The target was an ABM domain-containing protein from Eisenbacteria bacterium: MLVIVWEFVVKPERSEDFESLYREDGAWAELFRESPGFVSTTLMKDLKLPLRYMVADRWTSEEAFEEFKRSHAERYQALDLRCQRFTERETELGRFDFVH

The starting binder was an antibody Fv: VH: EVQLQESGPSLVKPSQTLSLTCSVTGDSITSGYWSWIRKFPGNKLEYMGYISKFGLTSYHPSLKSRISITRDTSKNQHYLQLSSVTTEDTATYYCANLLKGYWGEGTLVTVSA VL: DIVLTQSPATLSVTPGDSVSLSCRASQSVEYMLHWYQQKSHESPRLLIKYEDELQSGIPSRFSGSGSGTDFTLSINSVETEDFGMYFCQQFETPKLTFGGGTKLEIK

Computed backbone of the complex, before any changes:
């Protein structure tokens, strides 16, 4: 089970737009669900820094995520380009195995 | 301050491969979308393609059979190769980050026998 | 491919005039449209992001409007430094395209 963790810093007054795209039933989740390897996405807001968010994306494997990126490259990047309107910074913090 | 600088030959013969380097300072090429654009005589801009922060490429359909964009993240450089050039490929070539509005100064490449 | 059609191709004006430059897309690009200025012997300069977001350092006489398929760059009271080429660009698909440009020149 792969978990990819992202940090986002959102532009002032863009939190609603950002949240609508990144929440578990938003545009990213809708795109990812086209892959049988996608498990879930979780959006978390920093309690101390109101424009800072974390996203955890869960995939069955790294191979499944890489295959999704190849097969959906155009739509993946088109959505990323759209989303950049709402963020100051987007950082992949790391990739992890899920440990029970 | 972010700076982009194109380098490569200013003269290329027909049927050869045009090769250009974009050197980026002040930002990482693993962040954002890094493009090549050319300006033809007559002030027409043509988007050629990009390599993204994901290492994925996108190319203008008319160039897809002849274009390659690659990168070396350790040198913070990305590269354009355009094969089988003709005199119609004579243009000023720019590297850019179109989303952030960063542009190189451009380099004139002439394709001539 | 999304074709961007700019009109007019050339616009001749006197400094102090107010003008509008048109960009029409062959299909909707929503808000994914930028405007660039390019003066002779210079690299293009980003004026407007996302149809209407004026960039830092760009004079407030510039503004963008429109949505979907029809976009306008407006210049209130043109100044002599504003003459040059203006391009629209779309990001709706990863296969980005530029418009053919409008040349703004002195009358």
């Amino acid at each position: 089970m792969l978990v990819i963790v992202w940090e986002f810093v959102v532009k002032p007054e863009r939190s609603e737009d950002f949240e609508s795209l990144y929440r578990e039933d938003g545009a990213w989740a809708e795109l990812f669900r086209e892959s049988p390897g996608f498990v879930s996405t979780t959006l978390m807001k920093d309690l101390k820094l109101p424009l800072r968010y974390m996203v955890a994306d869960r995939w069955t494997s790294e191979e499944a995520f890489e295959e999704f990126k190849r097969s959906h490259a155009e739509r993946y990047q088109a959505l990323d380009l759209r989303c950049q309107r709402f963020t100051e910074r987007e950082t992949e913090l790391g990739r992890f195995d899920f440990v029970h | 301050e972010v700076q982009l600088q194109e380098s490569g030959p200013s003269l290329v013969k027909p049927s050869q491969t045009l090769s250009l380097t974009c050197s980026v300072t002040g930002d990482s090429i693993t962040s954002g979308y890094w493009s090549w654009i050319r300006k033809f005589p007559g002030n027409k801009l043509e988007y050629m393609g990009y390599i993204s922060k994901f290492g994925l490429t996108s190319y203008h359909p008319s160039l897809k059979s002849r274009i390659s964009i690659t990168r070396d993240t350790s040198k913070n450089q990305h590269y354009l190769q355009l094969s089988s050039v003709t005199t119609e490929d004579t243009a000023t070539y720019y590297c850019a980050n179109l989303l952030k509005g960063y542009w190189g100064e451009g380099t004139l490449v002439t394709v001539s026998a | 491919d999304i074709v961007l059609t700019q009109s007019p191709a050339t616009l001749s004006v006197t400094p102090g005039d107010s003008v509008s430059l048109s960009c029409r897309a062959s299909q909707s690009v929503e808000y994914m449209l930028h405007w660039y200025q390019q003066k002779s012997h210079e690299s293009p300069r980003l004026l407007i992001k996302y149809e209407d977001e004026l960039q830092s350092g760009i004079p407030s006489r510039f503004s963008g409007s429109g949505s979907g398929t029809d976009f306008t760059l407006s210049i209130n009271s043109v100044e002599t430094e504003d003459f040059g080429m203006y391009f629209c660009q779309q990001f709706e698909t990863p296969k980005l395209t530029f418009g053919g440009g409008t040349k703004l020149e002195i009358k």

The site centered on a helical stretch of the target presenting Tyr76, Gln77, Asp80, Leu81, Arg82 and Arg85, flanked by Trp6 and Glu90 on strands and Arg14 in a loop. Binder residues are marked HC (heavy chain) or LC (light chain) and numbered sequentially along each chain; unmarked residues belong to the target. All structures and outcomes described here were computed rather than measured.

## Design 1: HC Tyr33Asn and LC Glu30Asp

In CDR-H1, HC Tyr33 lay against Gln77, Asp80 and Leu81 and hydrogen-bonded to Asp80. In CDR-L1, LC Glu30 formed a salt bridge with Arg82. The binder bearing both changes was predicted to engage the target less tightly than the starting design. Both polar links survived, but asparagine lost the ring's packing, the likelier cost.

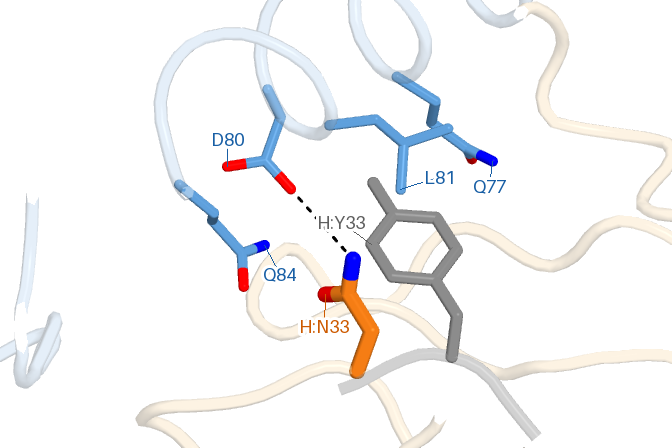
HC Tyr33Asn beside Gln77, Asp80 and Leu81, with the old side chain gray, the new one orange and target residues blue. The close-ups each come from a single predicted structure, whose polar contacts are dashed; a bond that most other predictions lack is treated as absent in the text.

## Design 2: HC Phe54Val and LC Tyr50Val

HC Phe54 in CDR-H2 touched Trp6, Tyr76 and Asp80, while LC Tyr50 in CDR-L2 rested against Arg85. Predicted affinity for this variant went down. HC Val54 retained Trp6 and Tyr76 and gained a backbone hydrogen bond to Lys69, but LC Val50 made no lasting contact. Valine probably offered too little surface to replace one or both rings.

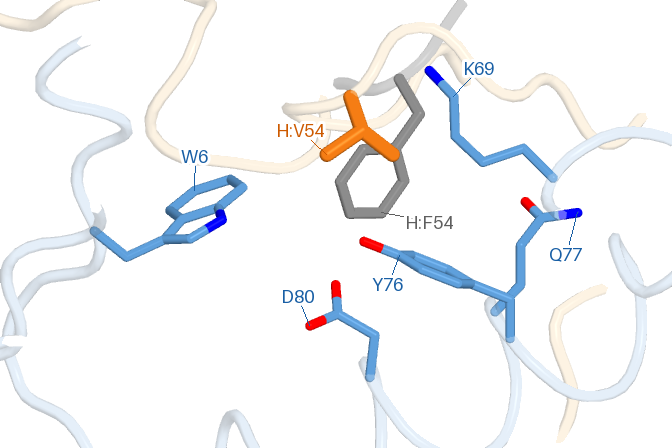
HC Phe54Val with Trp6, Lys69, Tyr76 and Asp80.

## Design 3: HC Leu56Glu and LC Glu53Trp

HC Leu56 in CDR-H2 contacted Gln77, and LC Glu53 in CDR-L2 paired with Arg14 and Arg85. With these changes, the binder likely ranked below the working design, still the starting sequence. The pose shifted, placing HC Glu56 against Ala73 and LC Trp53 against Lys11, Arg85 and Glu88. The new packing apparently could not repay the lost salt bridges, including one from HC Lys53 to Glu90.

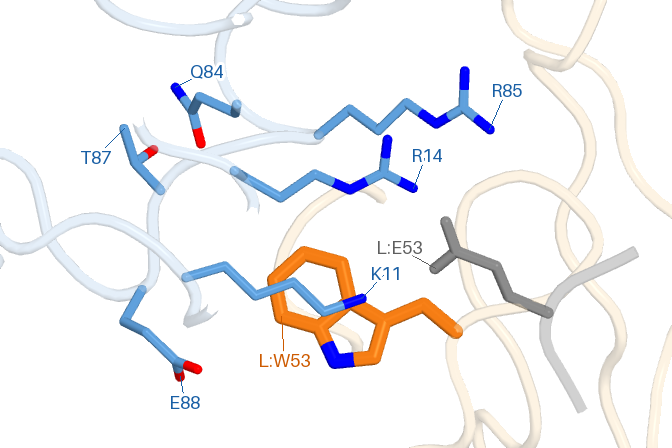
LC Glu53Trp among Lys11, Arg14, Arg85 and Glu88.

## Design 4: HC Tyr33Phe and LC Glu53Trp

This design removed the hydroxyl from HC Tyr33, a partner of Asp80, and again replaced the acid that paired with Arg14 and Arg85. The binder was predicted to engage the target far less tightly than the working design. It could not be placed reliably, so contacts offered no explanation. LC Glu53Trp, common to two setbacks, was a suspect, but neither change was tested alone.

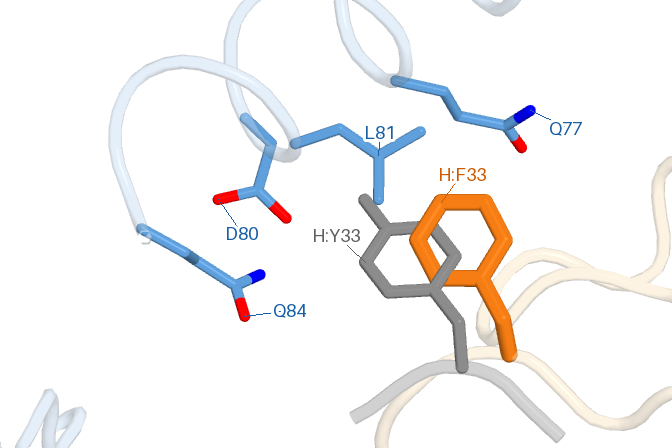
HC Tyr33Phe near Gln77, Asp80, Leu81 and Gln84.

## Design 5: HC Leu99Phe and LC Tyr31Phe

HC Leu99 in CDR-H3 touched Leu81. LC Tyr31 in CDR-L1 lay against Arg85 and hydrogen-bonded to the Arg82 backbone. Predicted affinity stayed about the same, and the changes were not kept. HC Phe99 still met Leu81, and LC Phe31 contacted Arg82, Arg85 and Phe86. Broader packing may have offset the loss of the hydrogen bond and of the LC Glu53 bridge to Arg85.

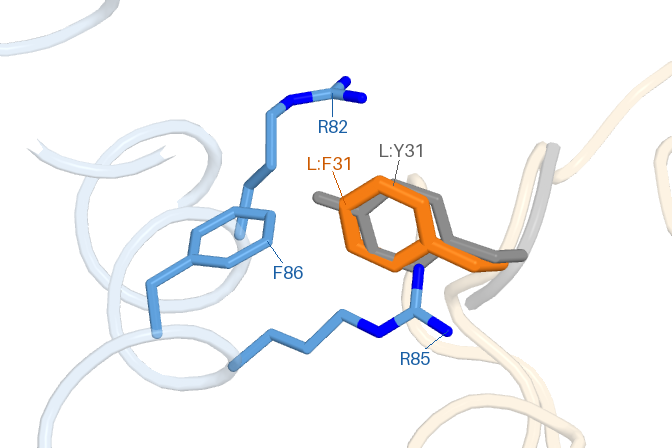
LC Tyr31Phe with Arg82, Arg85 and Phe86.

## Design 6: HC Tyr50Gln and HC Phe54Leu

Both changes fell in CDR-H2, where HC Tyr50 packed against and hydrogen-bonded to Gln77, and HC Phe54 met Trp6, Tyr76 and Asp80. The binder likely ranked below the working design. HC Gln50 only grazed Gln77, which also lost its bond to HC Ser52, while HC Leu54 touched Trp6, Lys69 and Tyr76. A looser hold on Gln77 or a poorer fit among the aromatics could have been responsible.

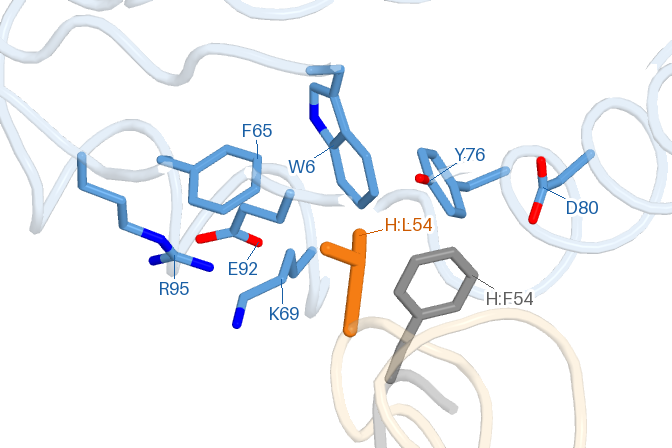
HC Phe54Leu among Trp6, Phe65, Lys69 and Tyr76.

## Design 7: LC Tyr50Glu and LC Pro94Tyr

LC Tyr50 rested against Arg85, and LC Pro94 in CDR-L3 against Glu74 and Ala78. This binder was predicted to engage the target far less tightly than the working design. Despite its complementary charge, LC Glu50 scarcely reached Arg85. LC Tyr94 hydrogen-bonded to Glu74, but CDR-L1 lost contacts with Leu81 and Arg82, suggesting that the light chain had been unseated.

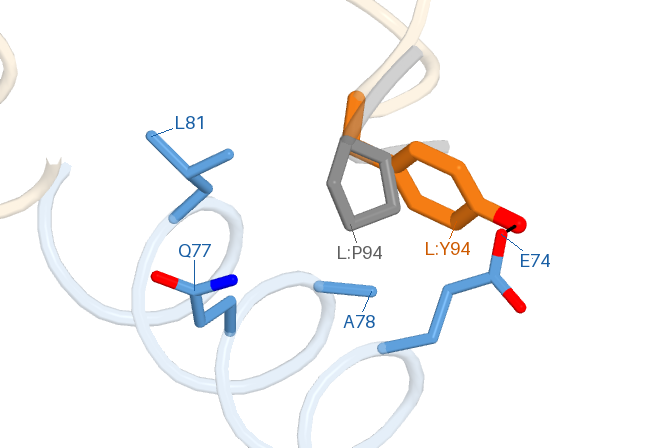
LC Pro94Tyr beside Glu74, Gln77, Ala78 and Leu81.

## Design 8: HC Leu56Phe and LC Tyr31Gln

HC Leu56 had touched Gln77, and LC Tyr31 had engaged Arg85 and the Arg82 backbone. Predicted affinity went down. HC Phe56 spread over Ala73 and Gln77, and LC Gln31 hydrogen-bonded to Arg85. That bond may have been a poor exchange for a ring lying along the arginine, although the bulkier HC residue could also have contributed.

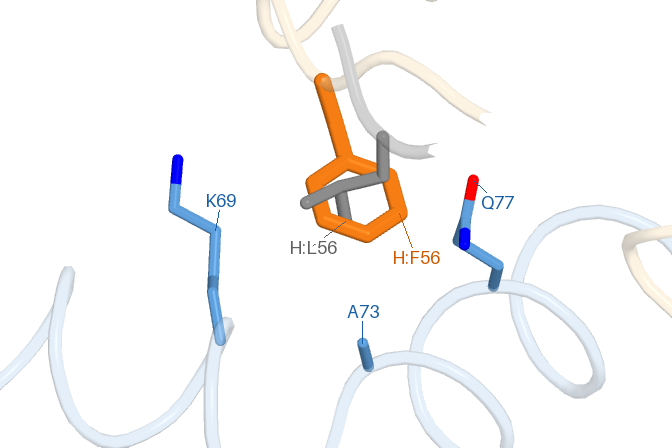
HC Leu56Phe with Lys69, Ala73 and Gln77.

## Design 9: LC Glu92Met and LC Pro94Ala

In CDR-L3, LC Glu92 formed a salt bridge with Arg82, and LC Pro94 contacted Glu74 and Ala78. With these changes, the binder likely ranked alongside the working design, which was retained. Both new residues made only glancing contacts, so the original interactions seemed to contribute little, perhaps because LC Glu30 also paired with Arg82.

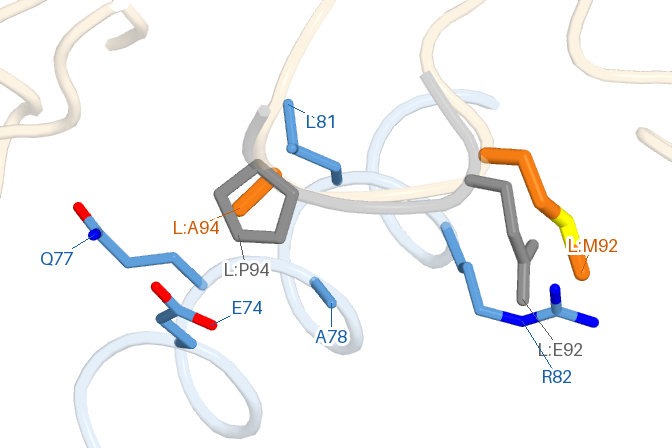
LC Glu92Met and LC Pro94Ala near Glu74, Ala78, Leu81 and Arg82.

## Design 10: HC Tyr33Lys and HC Leu99Val

Both original residues touched Leu81, and HC Tyr33 also met Gln77 and Asp80. The binder was predicted to engage the target far less tightly than the working design, and no dependable pose emerged. Lysine could in principle have paired with Asp80, but the two changes together probably removed too much nonpolar cover from Leu81.

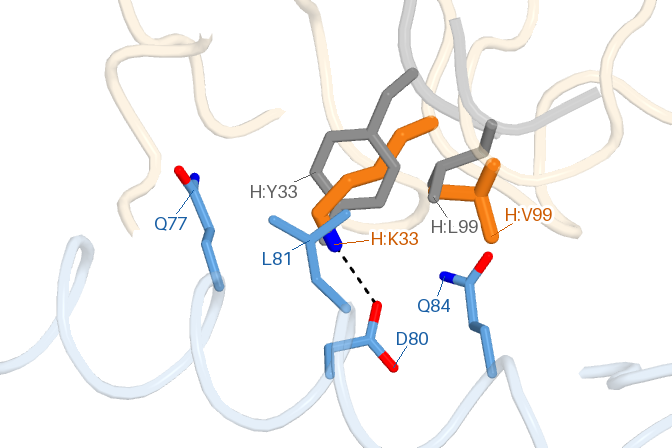
HC Tyr33Lys and HC Leu99Val around Gln77, Asp80, Leu81 and Gln84.

## Design 11: HC Leu99Arg and LC Tyr50Gly

These changes replaced the side chains resting against Leu81 and Arg85, respectively. Predicted affinity fell sharply, and the binder's position was uncertain. Plausibly, arginine brought an unwelcome charge near Leu81 and Arg85, while glycine left nothing to support Arg85.

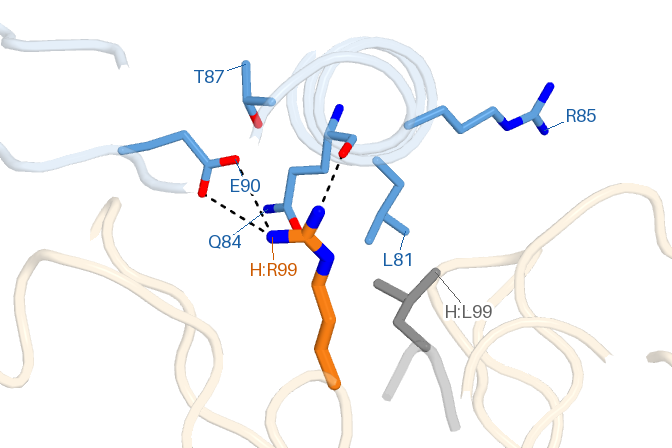
HC Leu99Arg near Leu81, Gln84, Arg85 and Glu90.

## Design 12: HC Ser31Thr and LC Gln55Glu

Neither HC Ser31 in CDR-H1 nor LC Gln55 in CDR-L2 had a consistent target contact. With both changed, the binder likely ranked above the working design and replaced it. HC Thr31 brushed Glu90, while LC Glu55 remained out of contact. So little changed at the interface that the contacts did not explain the gain.

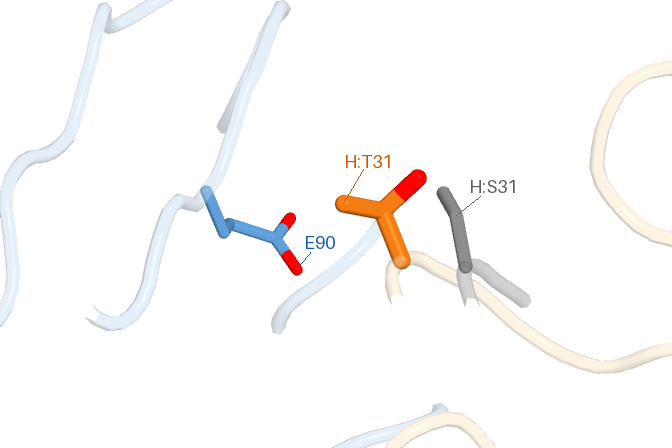
HC Ser31Thr beside Glu90.

## Design 13: HC Ser52Ala and LC Met32Tyr

HC Ser52 in CDR-H2 hydrogen-bonded to Gln77, and LC Met32 in CDR-L1 lay against Leu81 and Arg82. This binder was predicted to engage the target more tightly, and it became the working design. HC Ala52 gave up its contact, but LC Tyr32 met Arg82 and Arg85 and hydrogen-bonded to the Arg82 backbone. HC Thr31 also settled against Glu90, bonding to its backbone. The ring may have suited the long arginine side chains, though its effect was not isolated.

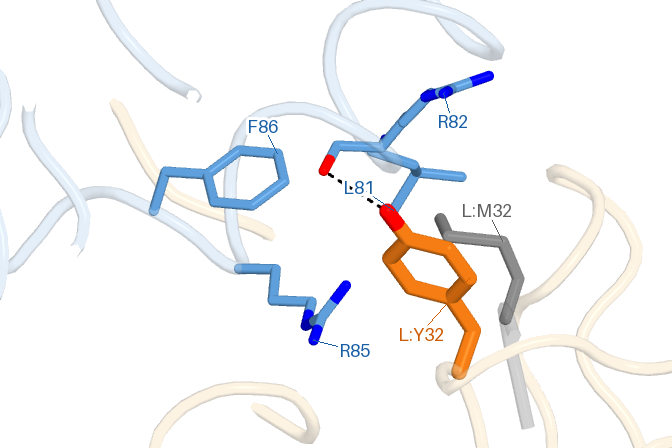
LC Met32Tyr with Leu81, Arg82, Arg85 and Phe86.

## Design 14: HC Leu56Thr and LC Tyr31Asp

In the working design, HC Leu56 now touched Tyr76 and Gln77, and LC Tyr31 lay against Arg85. Predicted affinity for the variant went down. HC Thr56 kept only Gln77. LC Asp31 formed a salt bridge with Arg85, but LC Tyr32 no longer rested on that arginine. Lost packing apparently outweighed the added charge pairing.

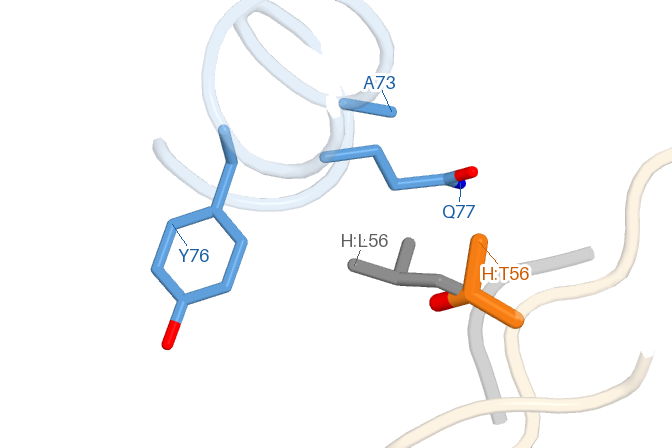
HC Leu56Thr near Ala73, Tyr76 and Gln77.

## Design 15: LC Tyr31Leu and LC Tyr32Pro

These neighboring tyrosines both contacted Arg85, and LC Tyr32 also engaged Arg82. With both replaced, the binder likely ranked far below the working design. LC Leu31 only skimmed Ala78, and LC Pro32 had no stable contact. Both rings had been stripped from the arginines, and proline may also have distorted the loop.

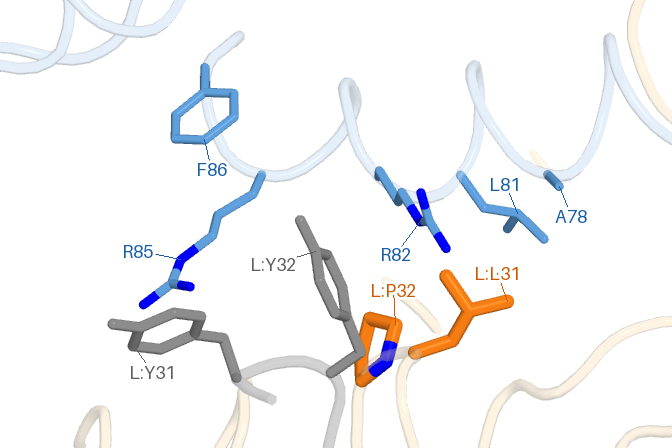
LC Tyr31Leu and LC Tyr32Pro near Ala78, Leu81, Arg82 and Arg85.

## Design 16: LC Tyr31Phe and LC Glu53Asn

LC Tyr31 rested against Arg85, and LC Glu53 paired with Arg14. The binder was predicted to engage the target less tightly than the working design. LC Phe31 kept its contact, but LC Asn53 hardly reached Arg14, and LC Tyr32 slipped off Arg85. Because LC Tyr31Phe had appeared tolerated in design 5, the missing charge was the likelier cause.

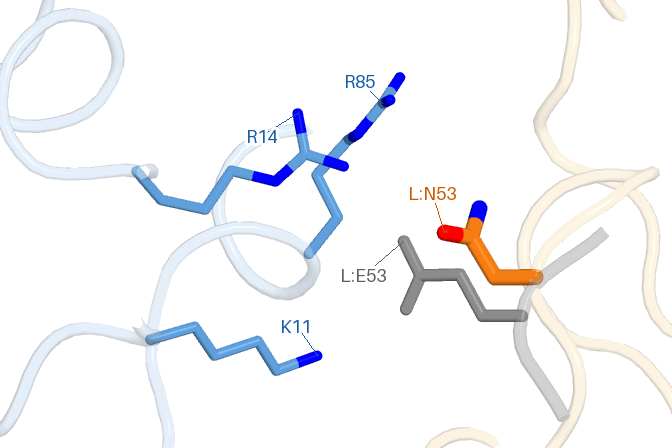
LC Glu53Asn with Lys11, Arg14 and Arg85.

## Design 17: HC Tyr33Phe and HC Tyr50His

HC Tyr33 now hydrogen-bonded to Asp80 and touched Leu81 and Gln84, while HC Tyr50 lay against Gln77 and bonded to it. Predicted affinity went up, and both changes were kept. HC Phe33 spanned Gln77, Asp80, Leu81 and Gln84, and the smaller HC His50 preserved the bond to Gln77. LC Glu53 regained Arg85, although LC Tyr32 lost that contact and its backbone bond. The ring at HC 33 thus seemed to matter more than its hydroxyl, and the result of design 4 probably reflected the accompanying change or the different background.

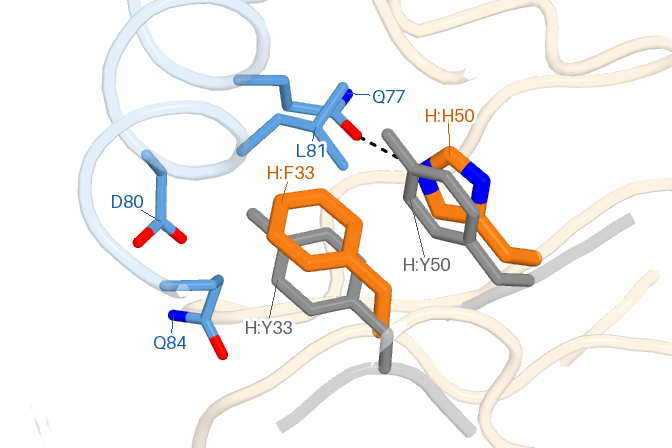
HC Tyr33Phe and HC Tyr50His beside Gln77, Asp80, Leu81 and Gln84.

## What the predictions favored

Design 17 was the best overall, with a confidently modelled interface and predicted binding far better than at the start. It carried HC Ser31Thr, Tyr33Phe, Tyr50His and Ser52Ala, together with LC Met32Tyr and Gln55Glu.

Its sequence was: VH: EVQLQESGPSLVKPSQTLSLTCSVTGDSITTGFWSWIRKFPGNKLEYMGHIAKFGLTSYHPSLKSRISITRDTSKNQHYLQLSSVTTEDTATYYCANLLKGYWGEGTLVTVSA VL: DIVLTQSPATLSVTPGDSVSLSCRASQSVEYYLHWYQQKSHESPRLLIKYEDELESGIPSRFSGSGSGTDFTLSINSVETEDFGMYFCQQFETPKLTFGGGTKLEIK

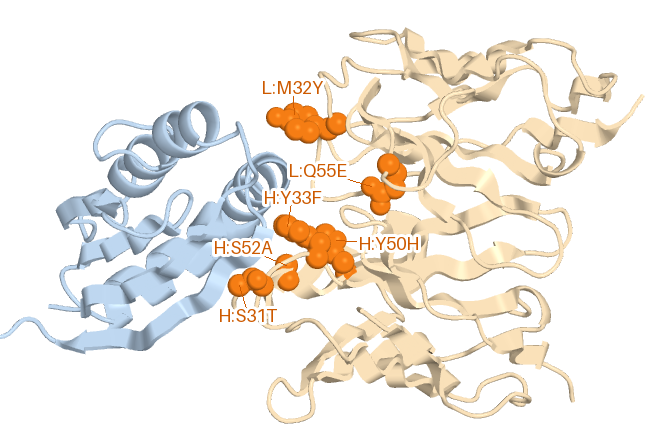
The final complex, with the target pale blue, the binder pale orange and side chains that differ from the start as orange spheres.

Because changes came in pairs, preferences at single positions remained inferences. The predictions favored nonpolar cover around Leu81, from an aromatic ring at HC 33 and leucine or phenylalanine at HC 99. Gln77 suited a hydrogen-bonding ring at HC 50, with leucine at HC 56. HC Phe54 fitted among Trp6, Phe65, Lys69 and Tyr76, while HC Lys53, never varied, paired with Asp80 and Glu90, and HC Thr31 held the Glu90 backbone.

The target's arginines favored rings at LC 32 and LC 50 and an acid at LC 53, which bridged Arg14 and Arg85. A ring was also preferred at LC 31, although it made no clear contact in the final model. The bonds from HC Ser52 and LC Glu92 appeared dispensable. The predictions argued against charges or smaller side chains around Leu81, removal of the LC 53 acid, bulk at LC 94, proline at LC 32, and trading aromatic packing for an acid merely because an arginine lay nearby.